# Antibody substitutions against mitochondrial amidoxime reducing component 2

The target is mitochondrial amidoxime reducing component 2, from Sauria.

Target sequence: MGFVKIAYPDCSPVMIISEASLEDLNTRLEKKVKIQNFRPNILVTGCSAFEEDSWDEICIGSVEMKGTVGCPRCILTTIDPETGIMDRKEPLETLKSYRLCDLSEQYLYKSSPLFGWYFEDTFFTLTGW

Starting antibody Fv, numbered sequentially along each chain: VH: DVQLQESGPGLVKPSQSLSLTCTVTGYSINPRYSRNWIRQFPGNKLEWMGYIKYRRPPVYNPSLKSRISITRDTSKNQFFLQLNSVTTEDTATYYCAIYGFTLEYWGQGTLVTVSA VL: DIVLTQSPTIMSVSPGEKVTLTCSASSSLDGYPIYWYQQKPGSSPKVWIYSTSYLASGVPARFSGSGSGTSYSLTISSMEAEDAASYFCLQSKDQTITFGGGTKLELK

Backbone model:
């Protein structure tokens, strides 16, 4: 499994997306999107699509981290990161077709789809920060 | 293929406890997906009983809260229902189910009759 | 607790007719979505429409869902024999998950 850092993860929480998850999303889109639409802290390679949803305890370098919650997505993900133009529909509508949270989480997320997963530094969690 | 199978006694006497096991076979399902118990009464009414999530306390239907316990054994890919102090009104088909995103996995259901 | 009311309890529809099944909530769901389940005799329920309007995998395009506030519906644009089943709505606004009483849809 490989890691590509997009932003410095010296503060919790850290949002991770796998390359496979982005590739899977792009198979469903007419106009493909870039990882920058989602602004993750870390891009992970070498795993299956959406595997990061299930990760619990992981290590990134010397930092031990614990998976917490999915990242809810809104209309801002439809902004092209290079042009600043907002599509207002995609990739958000496609995400809503297969990434809405289950019944046990509806009270938190309503109809927002989840794409990417948040992780916390184990030290930060233990100290209550 | 993933399969869920309910197992346990089909007949329970009033005032006793109903205990069911849901066994998941095939491929592993994401352990973070909620593990649920649902029952269906004669006359087809459905009632959600509760769920348990990974490393979280279970959540129960308030109408059952005083009599219900849901637990899981992750190493055996199983989760369990216990319903105490049953009456004939607890006669139903009991389903186990796993919910995750747009995916739902349901057992075939098991009839439990509460009768003297 | 929020009560979901589905009426009528039984609906008979001819092939090719438009079907509208309704689900009424006792109080507003405040933008929280509902789900629809289909159940055929001898089988467990299957999610049919999730999050008010999104079709589950394999559900024919003749189905649609809509609604807000206290009023929600499942629509079949043209009834087919395989659509005969019981349909249940469900909500989970406050972690309390409740089902509607169901409508049995029959082919006339």
């Amino acid at each position: 499994m490989g890691f590509v850092k997009i932003a410095y993860p010296d503060c919790s929480p850290v949002m991770i997306i796998s390359e496979a998850s982005l590739e899977d999303l792009n198979t469903r889109l007419e106009k493909k999107v870039k990882i920058q639409n989602f602004r993750p802290n870390i891009l992970v390679t070498g795993c299956s699509a959406f595997e990061e949803d299930s990760w619990d305890e992981i290590c990134i370098g010397s930092v031990e981290m614990k998976g917490t919650v999915g990242c809810p997505r809104c209309i801002l993900t439809t902004i092209d990161p290079e042009t600043g133009i907002m599509d207002r529909k995609e990739p958000l509508e496609t995400l809503k077709s297969y990434r809405l949270c289950d019944l046990s989480e509806q009270y938190l997320y309503k109809s927002s789809p989840l794409f990417g997963w948040y992780f916390e530094d184990t030290f930060f969690t233990l100290t209550g920060w | 293929d993933v399969q869920l199978q309910e197992s346990g006694p089909g007949l329970v006497k009033p005032s006793q406890s109903l205990s069911l096991t849901c066994t998941v076979t095939g491929y592993s399902i994401n352990p973070r997906y909620s593990r649920n118990w649902i029952r269906q009464f004669p006359g087809n009414k459905l009632e959600w009983m509760g769920y348990i999530k990974y490393r979280r306390p279970p959540v129960y239907n308030p109408s059952l809260k005083s009599r219900i316990s849901i637990t899981r054994d992750t190493s055996k890919n199983q989760f369990f229902l216990q319903l105490n102090s049953v009456t004939t009104e607890d006669t139903a088909t009991y389903y186990c189910a796993i919910y995750g995103f747009t995916l739902e996995y349901w057992g075939q259901g098991t009839l439990v009759t509460v009768s003297a | 607790d929020i009560v979901l009311t589905q009426s009528p309890t039984i609906m008979s529809v001819s092939p090719g007719e438009k079907v509208t099944l309704t689900c009424s909530a006792s109080s507003s769901l405040d933008g929280y979505p509902i789900y629809w389940y289909q159940q055929k005799p001898g089988s467990s329920p299957k999610v049919w429409i999730y999050s008010t309007s999104y079709l589950a995998s394999g559900v024919p395009a003749r189905f649609s869902g809509s609604g807000s506030g206290t009023s929600y519906s499942l629509t079949i644009s043209s009834m087919e024999a395989e659509d005969a089943a019981s349909y249940f709505c469900l909500q989970s606004k406050d972690q309390t998950i409740t089902f509607g009483g169901g409508t049995k849809l029959e082919l006339k």

All structures and binding changes here are a computer model's predictions, not laboratory observations.

## Around target D102 to Q106

Problem, round 1: Light-chain Y35 rests against target L103 and Q106 and hydrogen-bonds to Q106. Would Y35F make the binder better?

Solution: Probably not; predicted binding looks unchanged, so the starting design remains the incumbent, or best so far. Phenylalanine loses the hydrogen bond but still touches both residues, suggesting that the ring matters more than its hydroxyl.

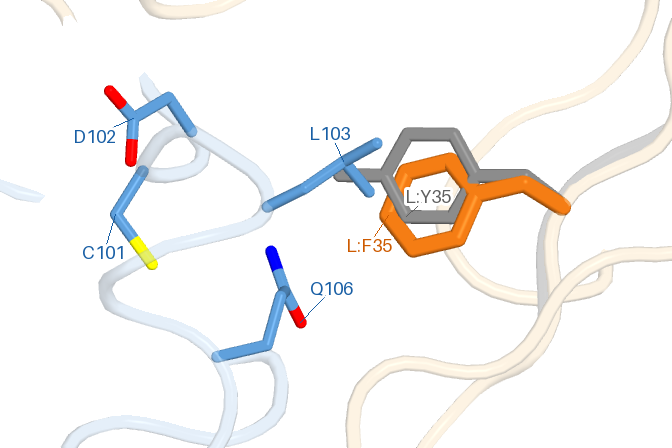
Light-chain Y35F near target L103 and Q106, with the old side chain gray, the new one orange and target residues blue. The close-ups each come from a single predicted structure, whose polar contacts are dashed; the text counts only contacts that most of the models share.

Problem, round 2: Heavy-chain S34 hydrogen-bonds to target D102. Is the S34L version a better binder than the incumbent?

Solution: No, it is predicted to be far poorer and is dropped. No reliable bound structure emerges. Leucine offers the aspartate no hydroxyl, and its bulk may add to the trouble.

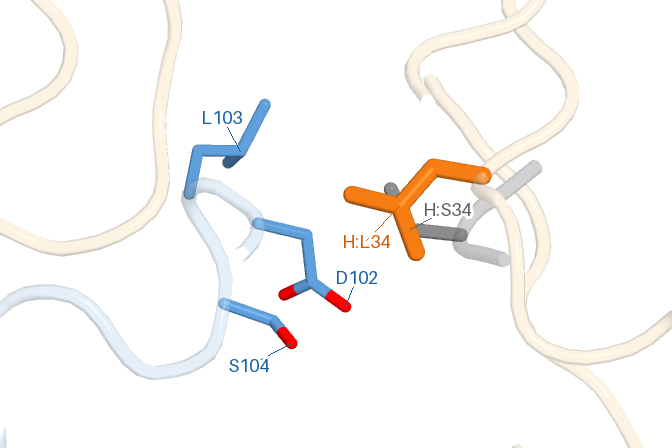
Heavy-chain S34L beside target D102, L103 and S104.

Problem, round 3: Heavy-chain K53 touches and hydrogen-bonds to target S104 and forms a salt bridge with E105. Light-chain S92 hydrogen-bonds to the backbone of target L103. Is heavy-chain K53R + light-chain S92A likely to harm binding?

Solution: No, it is predicted to help, and this design becomes the incumbent. R53 lies against target S104 and bonds to its backbone, without the salt bridge. A92 trades its hydrogen bond for contact with target Q106, and heavy-chain N30 gains a bond to the backbone of target D53. The fit may be better overall, but neither substitution can be credited separately.

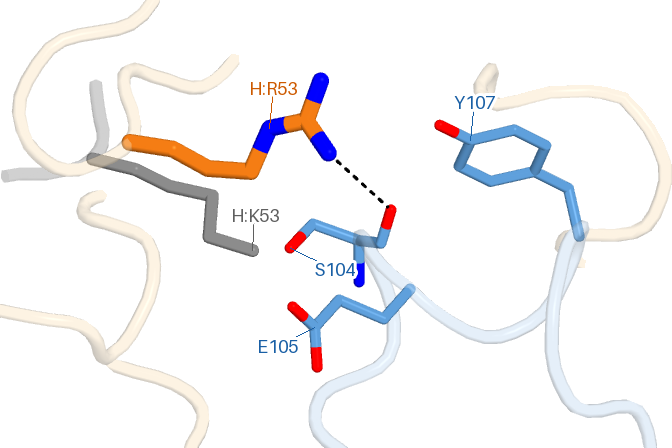
Heavy-chain K53R with target S104, E105 and Y107.

## CDR-H3 and its neighbors

Problem, round 4: Heavy-chain G100 only grazes target D102. Which direction does predicted binding move with G100D?

Solution: Downward, so the incumbent stands. The aspartate finds no lasting partner, and heavy-chain R32 loses a bond to the backbone of target D53. Adding a side chain may distort CDR-H3, and a negative charge near target D102 could be a further cost.

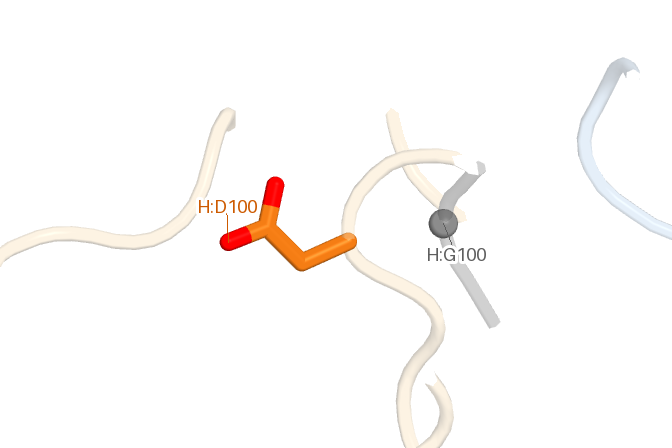
Heavy-chain G100D, with no target residue close enough to be drawn.

Problem, round 5: Heavy-chain S34 bonds to target D102 through both backbone and side chain. Light-chain Y54 hydrogen-bonds to target E93 and lies against K96 and S97. Would heavy-chain S34I + light-chain Y54N make the binder better?

Solution: Probably not; predicted binding looks far worse, and both are discarded. The model cannot place this variant with confidence. Isoleucine resembles the leucine of round 2, making it a plausible cause, but losing the tyrosine ring could also contribute.

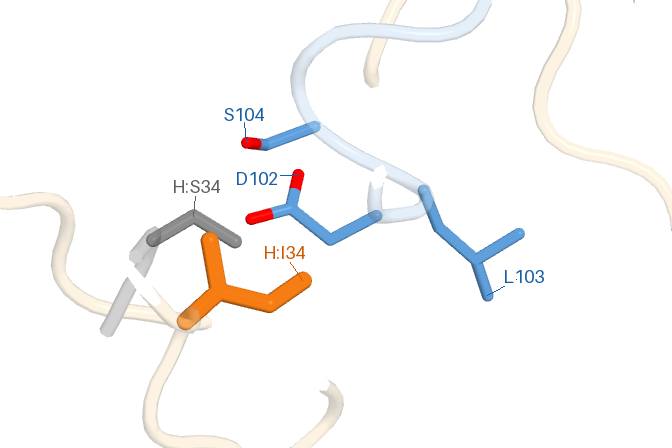
Heavy-chain S34I next to target D102, L103 and S104.

Problem, round 6: Heavy-chain Y99 sits against target L103. Does the Y99F version bind better than the incumbent?

Solution: No, they are predicted to be on par, and tyrosine stays. Phenylalanine keeps the contact, so the ring appears sufficient against this nonpolar neighbor. Hydrogen bonds from heavy-chain N30 to target D53 and from heavy-chain S34 to target D102 drop out without evident cost.

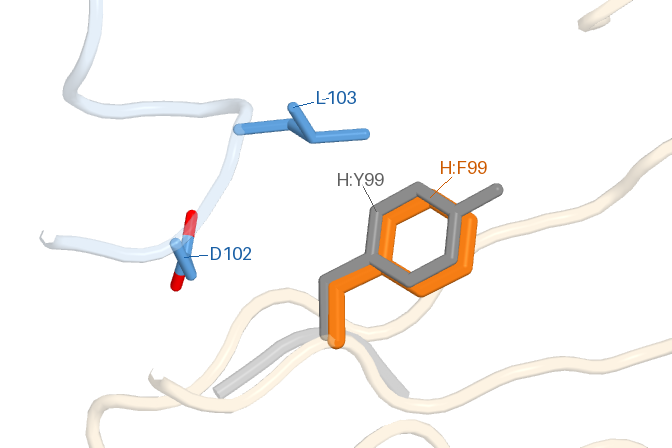
Heavy-chain Y99F with target D102 and L103.

Problem, round 7: Light-chain L90 also touches target L103. Is L90R likely to harm binding?

Solution: Yes, it is predicted to be harmful and is not kept. Arginine still reaches L103, and light-chain G31 gains a backbone bond with target S111. However, heavy-chain R53 loses its bond to target S104, as does light-chain D30 to target K110. A long, charged side chain probably fits this nonpolar spot poorly and shifts the surrounding loops.

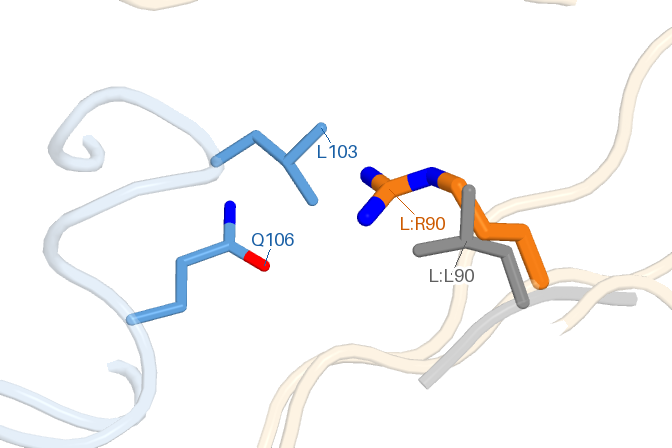
Light-chain L90R near target L103 and Q106.

Problem, round 8: Heavy-chain F101 contacts target D53, R99, L100, C101 and L114. Which way does predicted binding move with F101I?

Solution: Upward, and F101I joins the incumbent. Isoleucine nestles against target R99 and W117, while neighboring heavy-chain T102 gains hydrogen bonds to the backbone of target Y98, R99 and L100. Heavy-chain Y51 loses its bond to target S104. The smaller, branched side chain may let CDR-H3 settle more closely against the target's loop.

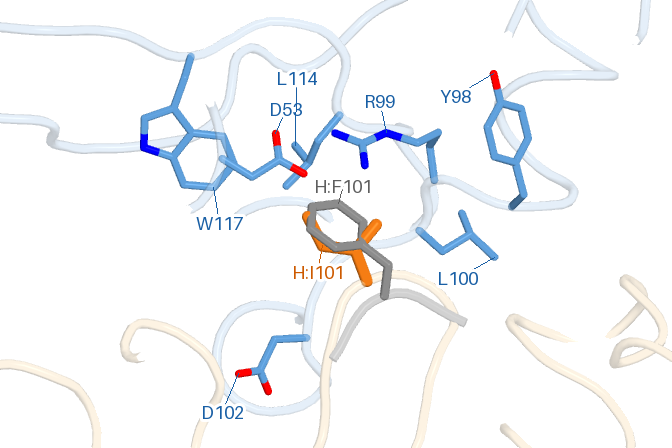
Heavy-chain F101I among target residues including R99, L100, L114 and W117.

Problem, round 9: Light-chain L90 still lies against target L103. Would L90M make the binder better?

Solution: Probably not; binding is predicted to be far worse, and leucine stays. With no trustworthy complex, contacts cannot explain why so mild a change costs so much. Since arginine also fares poorly, leucine's compact, branched shape may matter beyond its nonpolar character.

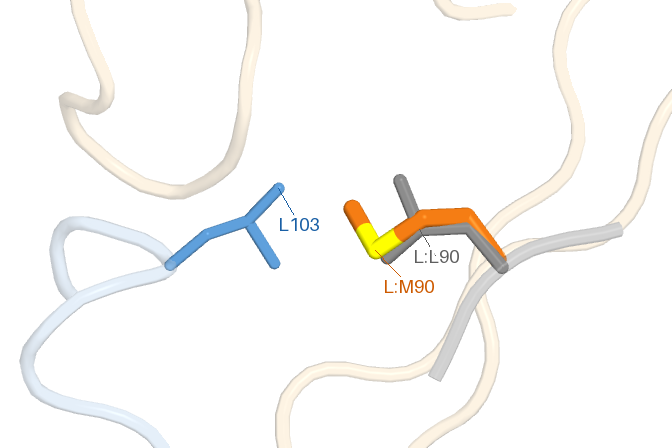
Light-chain L90M, laid onto the earlier design's pose, beside target L103.

## Along target S104 to S111

Problem, round 10: Heavy-chain S34 bonds to target D102, and heavy-chain R53 rests on target S104. Is the S34A + R53N version a better binder than the incumbent?

Solution: No, it is predicted to be far poorer, and neither substitution is kept. A34 retains only the backbone bond to D102, while N53 hydrogen-bonds to S104. Some new packing appears, but heavy-chain N30 loses target D53 and S54, and heavy-chain R32 loses its salt bridge to target D56. CDR-H1 seems to loosen, though this round cannot say which substitution is responsible.

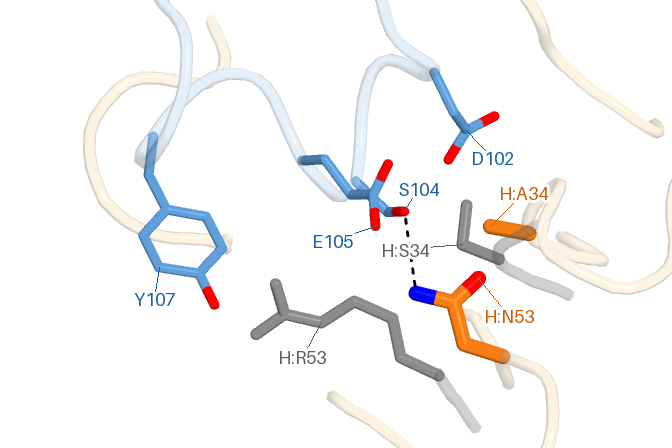
Heavy-chain S34A + R53N with target D102, S104, E105 and Y107.

Problem, round 11: Light-chain D30 bonds to target K110 through its backbone, and light-chain Y50, a framework residue, touches target L100. Is D30G + Y50Q likely to harm binding?

Solution: No, the prediction is neutral, and the incumbent is unchanged. G30 merely brushes target K110, and Q50 only skims target S97 and L100. Both original contacts therefore seem dispensable, although the substitutions are tested only together.

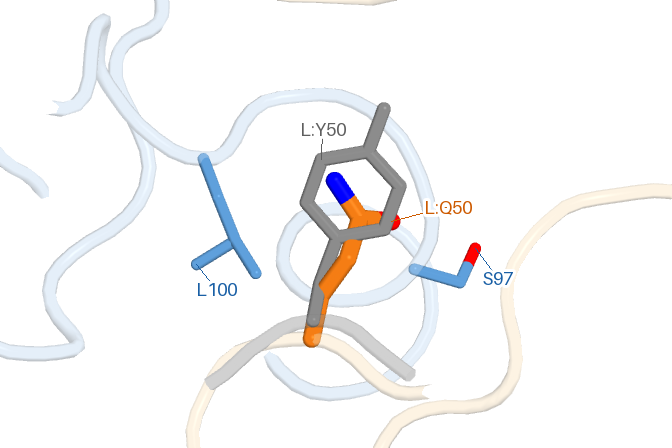
Light-chain Y50Q near target S97 and L100.

Problem, round 12: Heavy-chain Y51 leans on target S104. Which direction does predicted binding take with Y51V?

Solution: Neither; it stays about flat, and tyrosine is retained. Valine hardly reaches S104, but heavy-chain S34 now bonds to that residue and heavy-chain R53 to target Y107. Light-chain S51 and Q95 lose their bonds to target S111 and Y107, respectively. These gains and losses may roughly cancel.

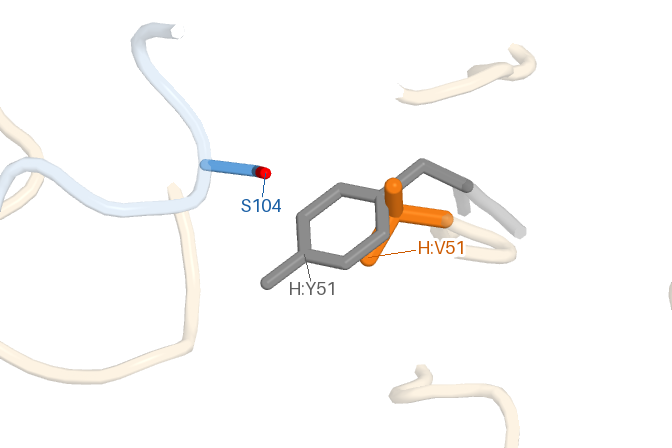
Heavy-chain Y51V beside target S104.

Problem, round 13: Light-chain Y32 lies against target Y107 and K110 and bonds to the Y107 backbone. Light-chain S51 touches target L100 and hydrogen-bonds to S111. Would Y32K + S51D make the binder better?

Solution: Probably not; the prediction is far worse, and the pair is set aside. No dependable binding arrangement is found. Lysine would replace a ring with a positive charge near target K110, and aspartate would put a charge against nonpolar target L100. Either could be to blame.

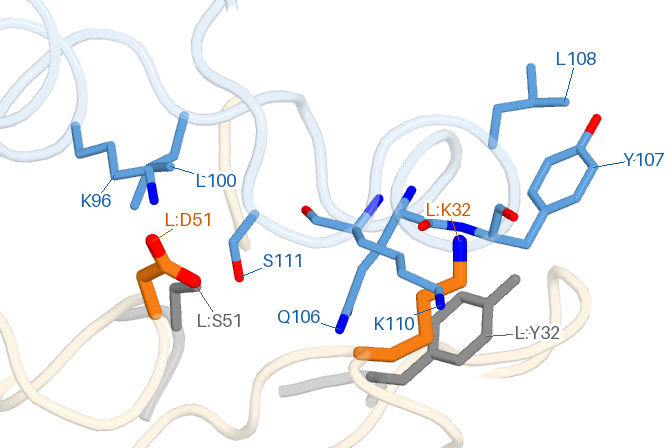
Light-chain Y32K + S51D, laid onto the earlier design's pose, with target residues including L100, Y107, K110 and S111.

## The target's Y98 to D102 loop

Problem, round 14: Heavy-chain T102 touches target Y98 and hydrogen-bonds to the backbone of Y98, R99 and L100. Does the T102Y version bind better than the incumbent?

Solution: No, it is predicted to bind far more poorly, so threonine stays. Tyrosine still touches Y98 but loses all those bonds. The light chain gains contacts with target S97 while losing bonds to K110 and S111. Threonine probably holds its hydroxyl close to the target backbone in a way the long tyrosine cannot.

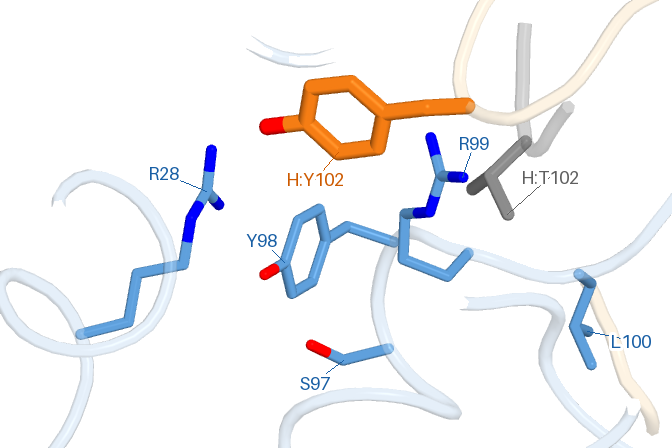
Heavy-chain T102Y with target residues including Y98, R99 and L100.

Problem, round 15: Heavy-chain G100 makes only glancing contact with target L100, C101 and D102. Is G100T likely to harm binding?

Solution: Yes, a large loss is predicted, and glycine stays. The variant yields no convincing complex. Threonine is uncharged, so repulsion cannot explain both this result and round 4. More likely, the position lacks room for a side chain or needs a backbone bend that glycine allows.

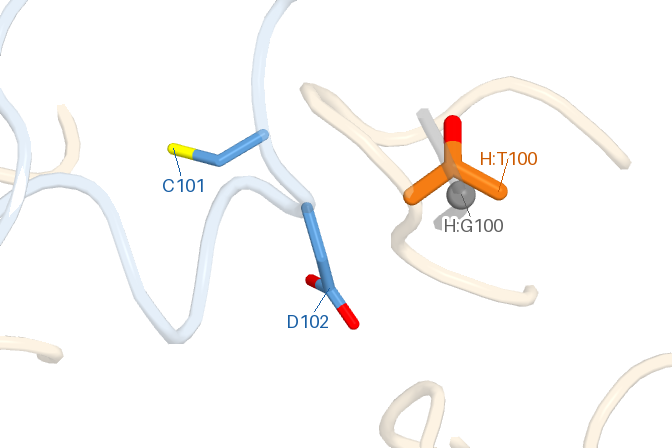
Heavy-chain G100T, laid onto the earlier design's pose, near target C101 and D102.

Problem, round 16: Heavy-chain S34 holds target D102 by backbone and side chain. Which way does predicted binding move with S34A alone?

Solution: Sharply downward, and serine stays. Alanine keeps only the backbone bond. Heavy-chain I101 loses target W117, and heavy-chain T102 loses its bonds to target Y98 and R99. This substitution could account for round 10 without R53N. Alanine is small, so the missing hydroxyl is the likeliest fault it shares with leucine and isoleucine. Since round 6 tolerates losing a bond from this serine to target D102, the hydroxyl may also help position the loops.

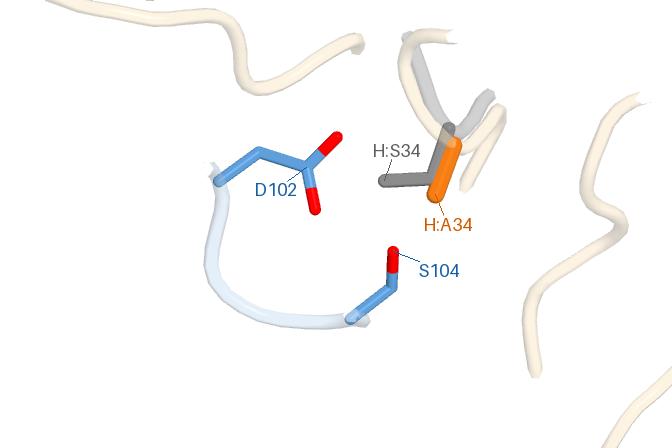
Heavy-chain S34A with target D102 and S104.

## The whole interface

The best design is the incumbent from round 8, carrying heavy-chain K53R + F101I and light-chain S92A. It is predicted to bind far better than the start, with a confidently modelled interface.

Final sequence: VH: DVQLQESGPGLVKPSQSLSLTCTVTGYSINPRYSRNWIRQFPGNKLEWMGYIRYRRPPVYNPSLKSRISITRDTSKNQFFLQLNSVTTEDTATYYCAIYGITLEYWGQGTLVTVSA VL: DIVLTQSPTIMSVSPGEKVTLTCSASSSLDGYPIYWYQQKPGSSPKVWIYSTSYLASGVPARFSGSGSGTSYSLTISSMEAEDAASYFCLQAKDQTITFGGGTKLELK

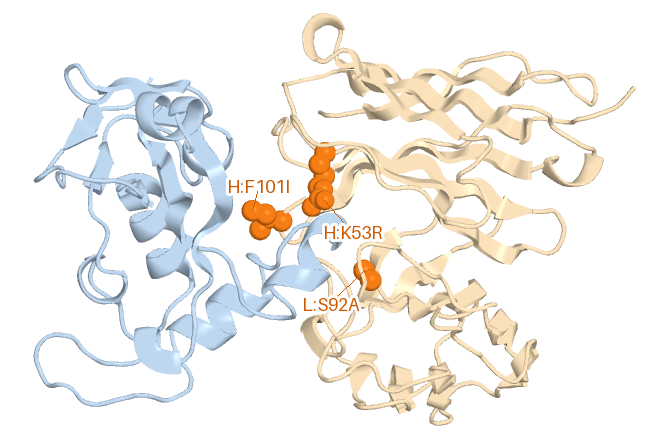
The final complex, with the target pale blue, the binder pale orange and side chains that differ from the start as orange spheres.

The predictions favor a close fit to the target's Y98 to L103 stretch. On the heavy chain, that means serine at 34 to meet target D102, glycine at 100, isoleucine over phenylalanine at 101, and threonine at 102 to bond with the target backbone. Against target L103, they favor leucine at light-chain 90, while either tyrosine or phenylalanine serves at light-chain 35 and heavy-chain 99.

Heavy-chain R53 and light-chain A92 are favored as a pair. Heavy-chain R32, Y54 and R55 engage target D56 in the final model, but none is varied. Heavy-chain 51 and, taken together, light-chain 30 and 50 appear tolerant.

The predictions argue against nonpolar replacements at heavy-chain 34, added side chains at heavy-chain 100, a bulky ring at heavy-chain 102, long unbranched residues at light-chain 90, and the charged light-chain pair Y32K + S51D. Near the target's central loop, they favor compact side chains that leave room for backbone hydrogen bonds.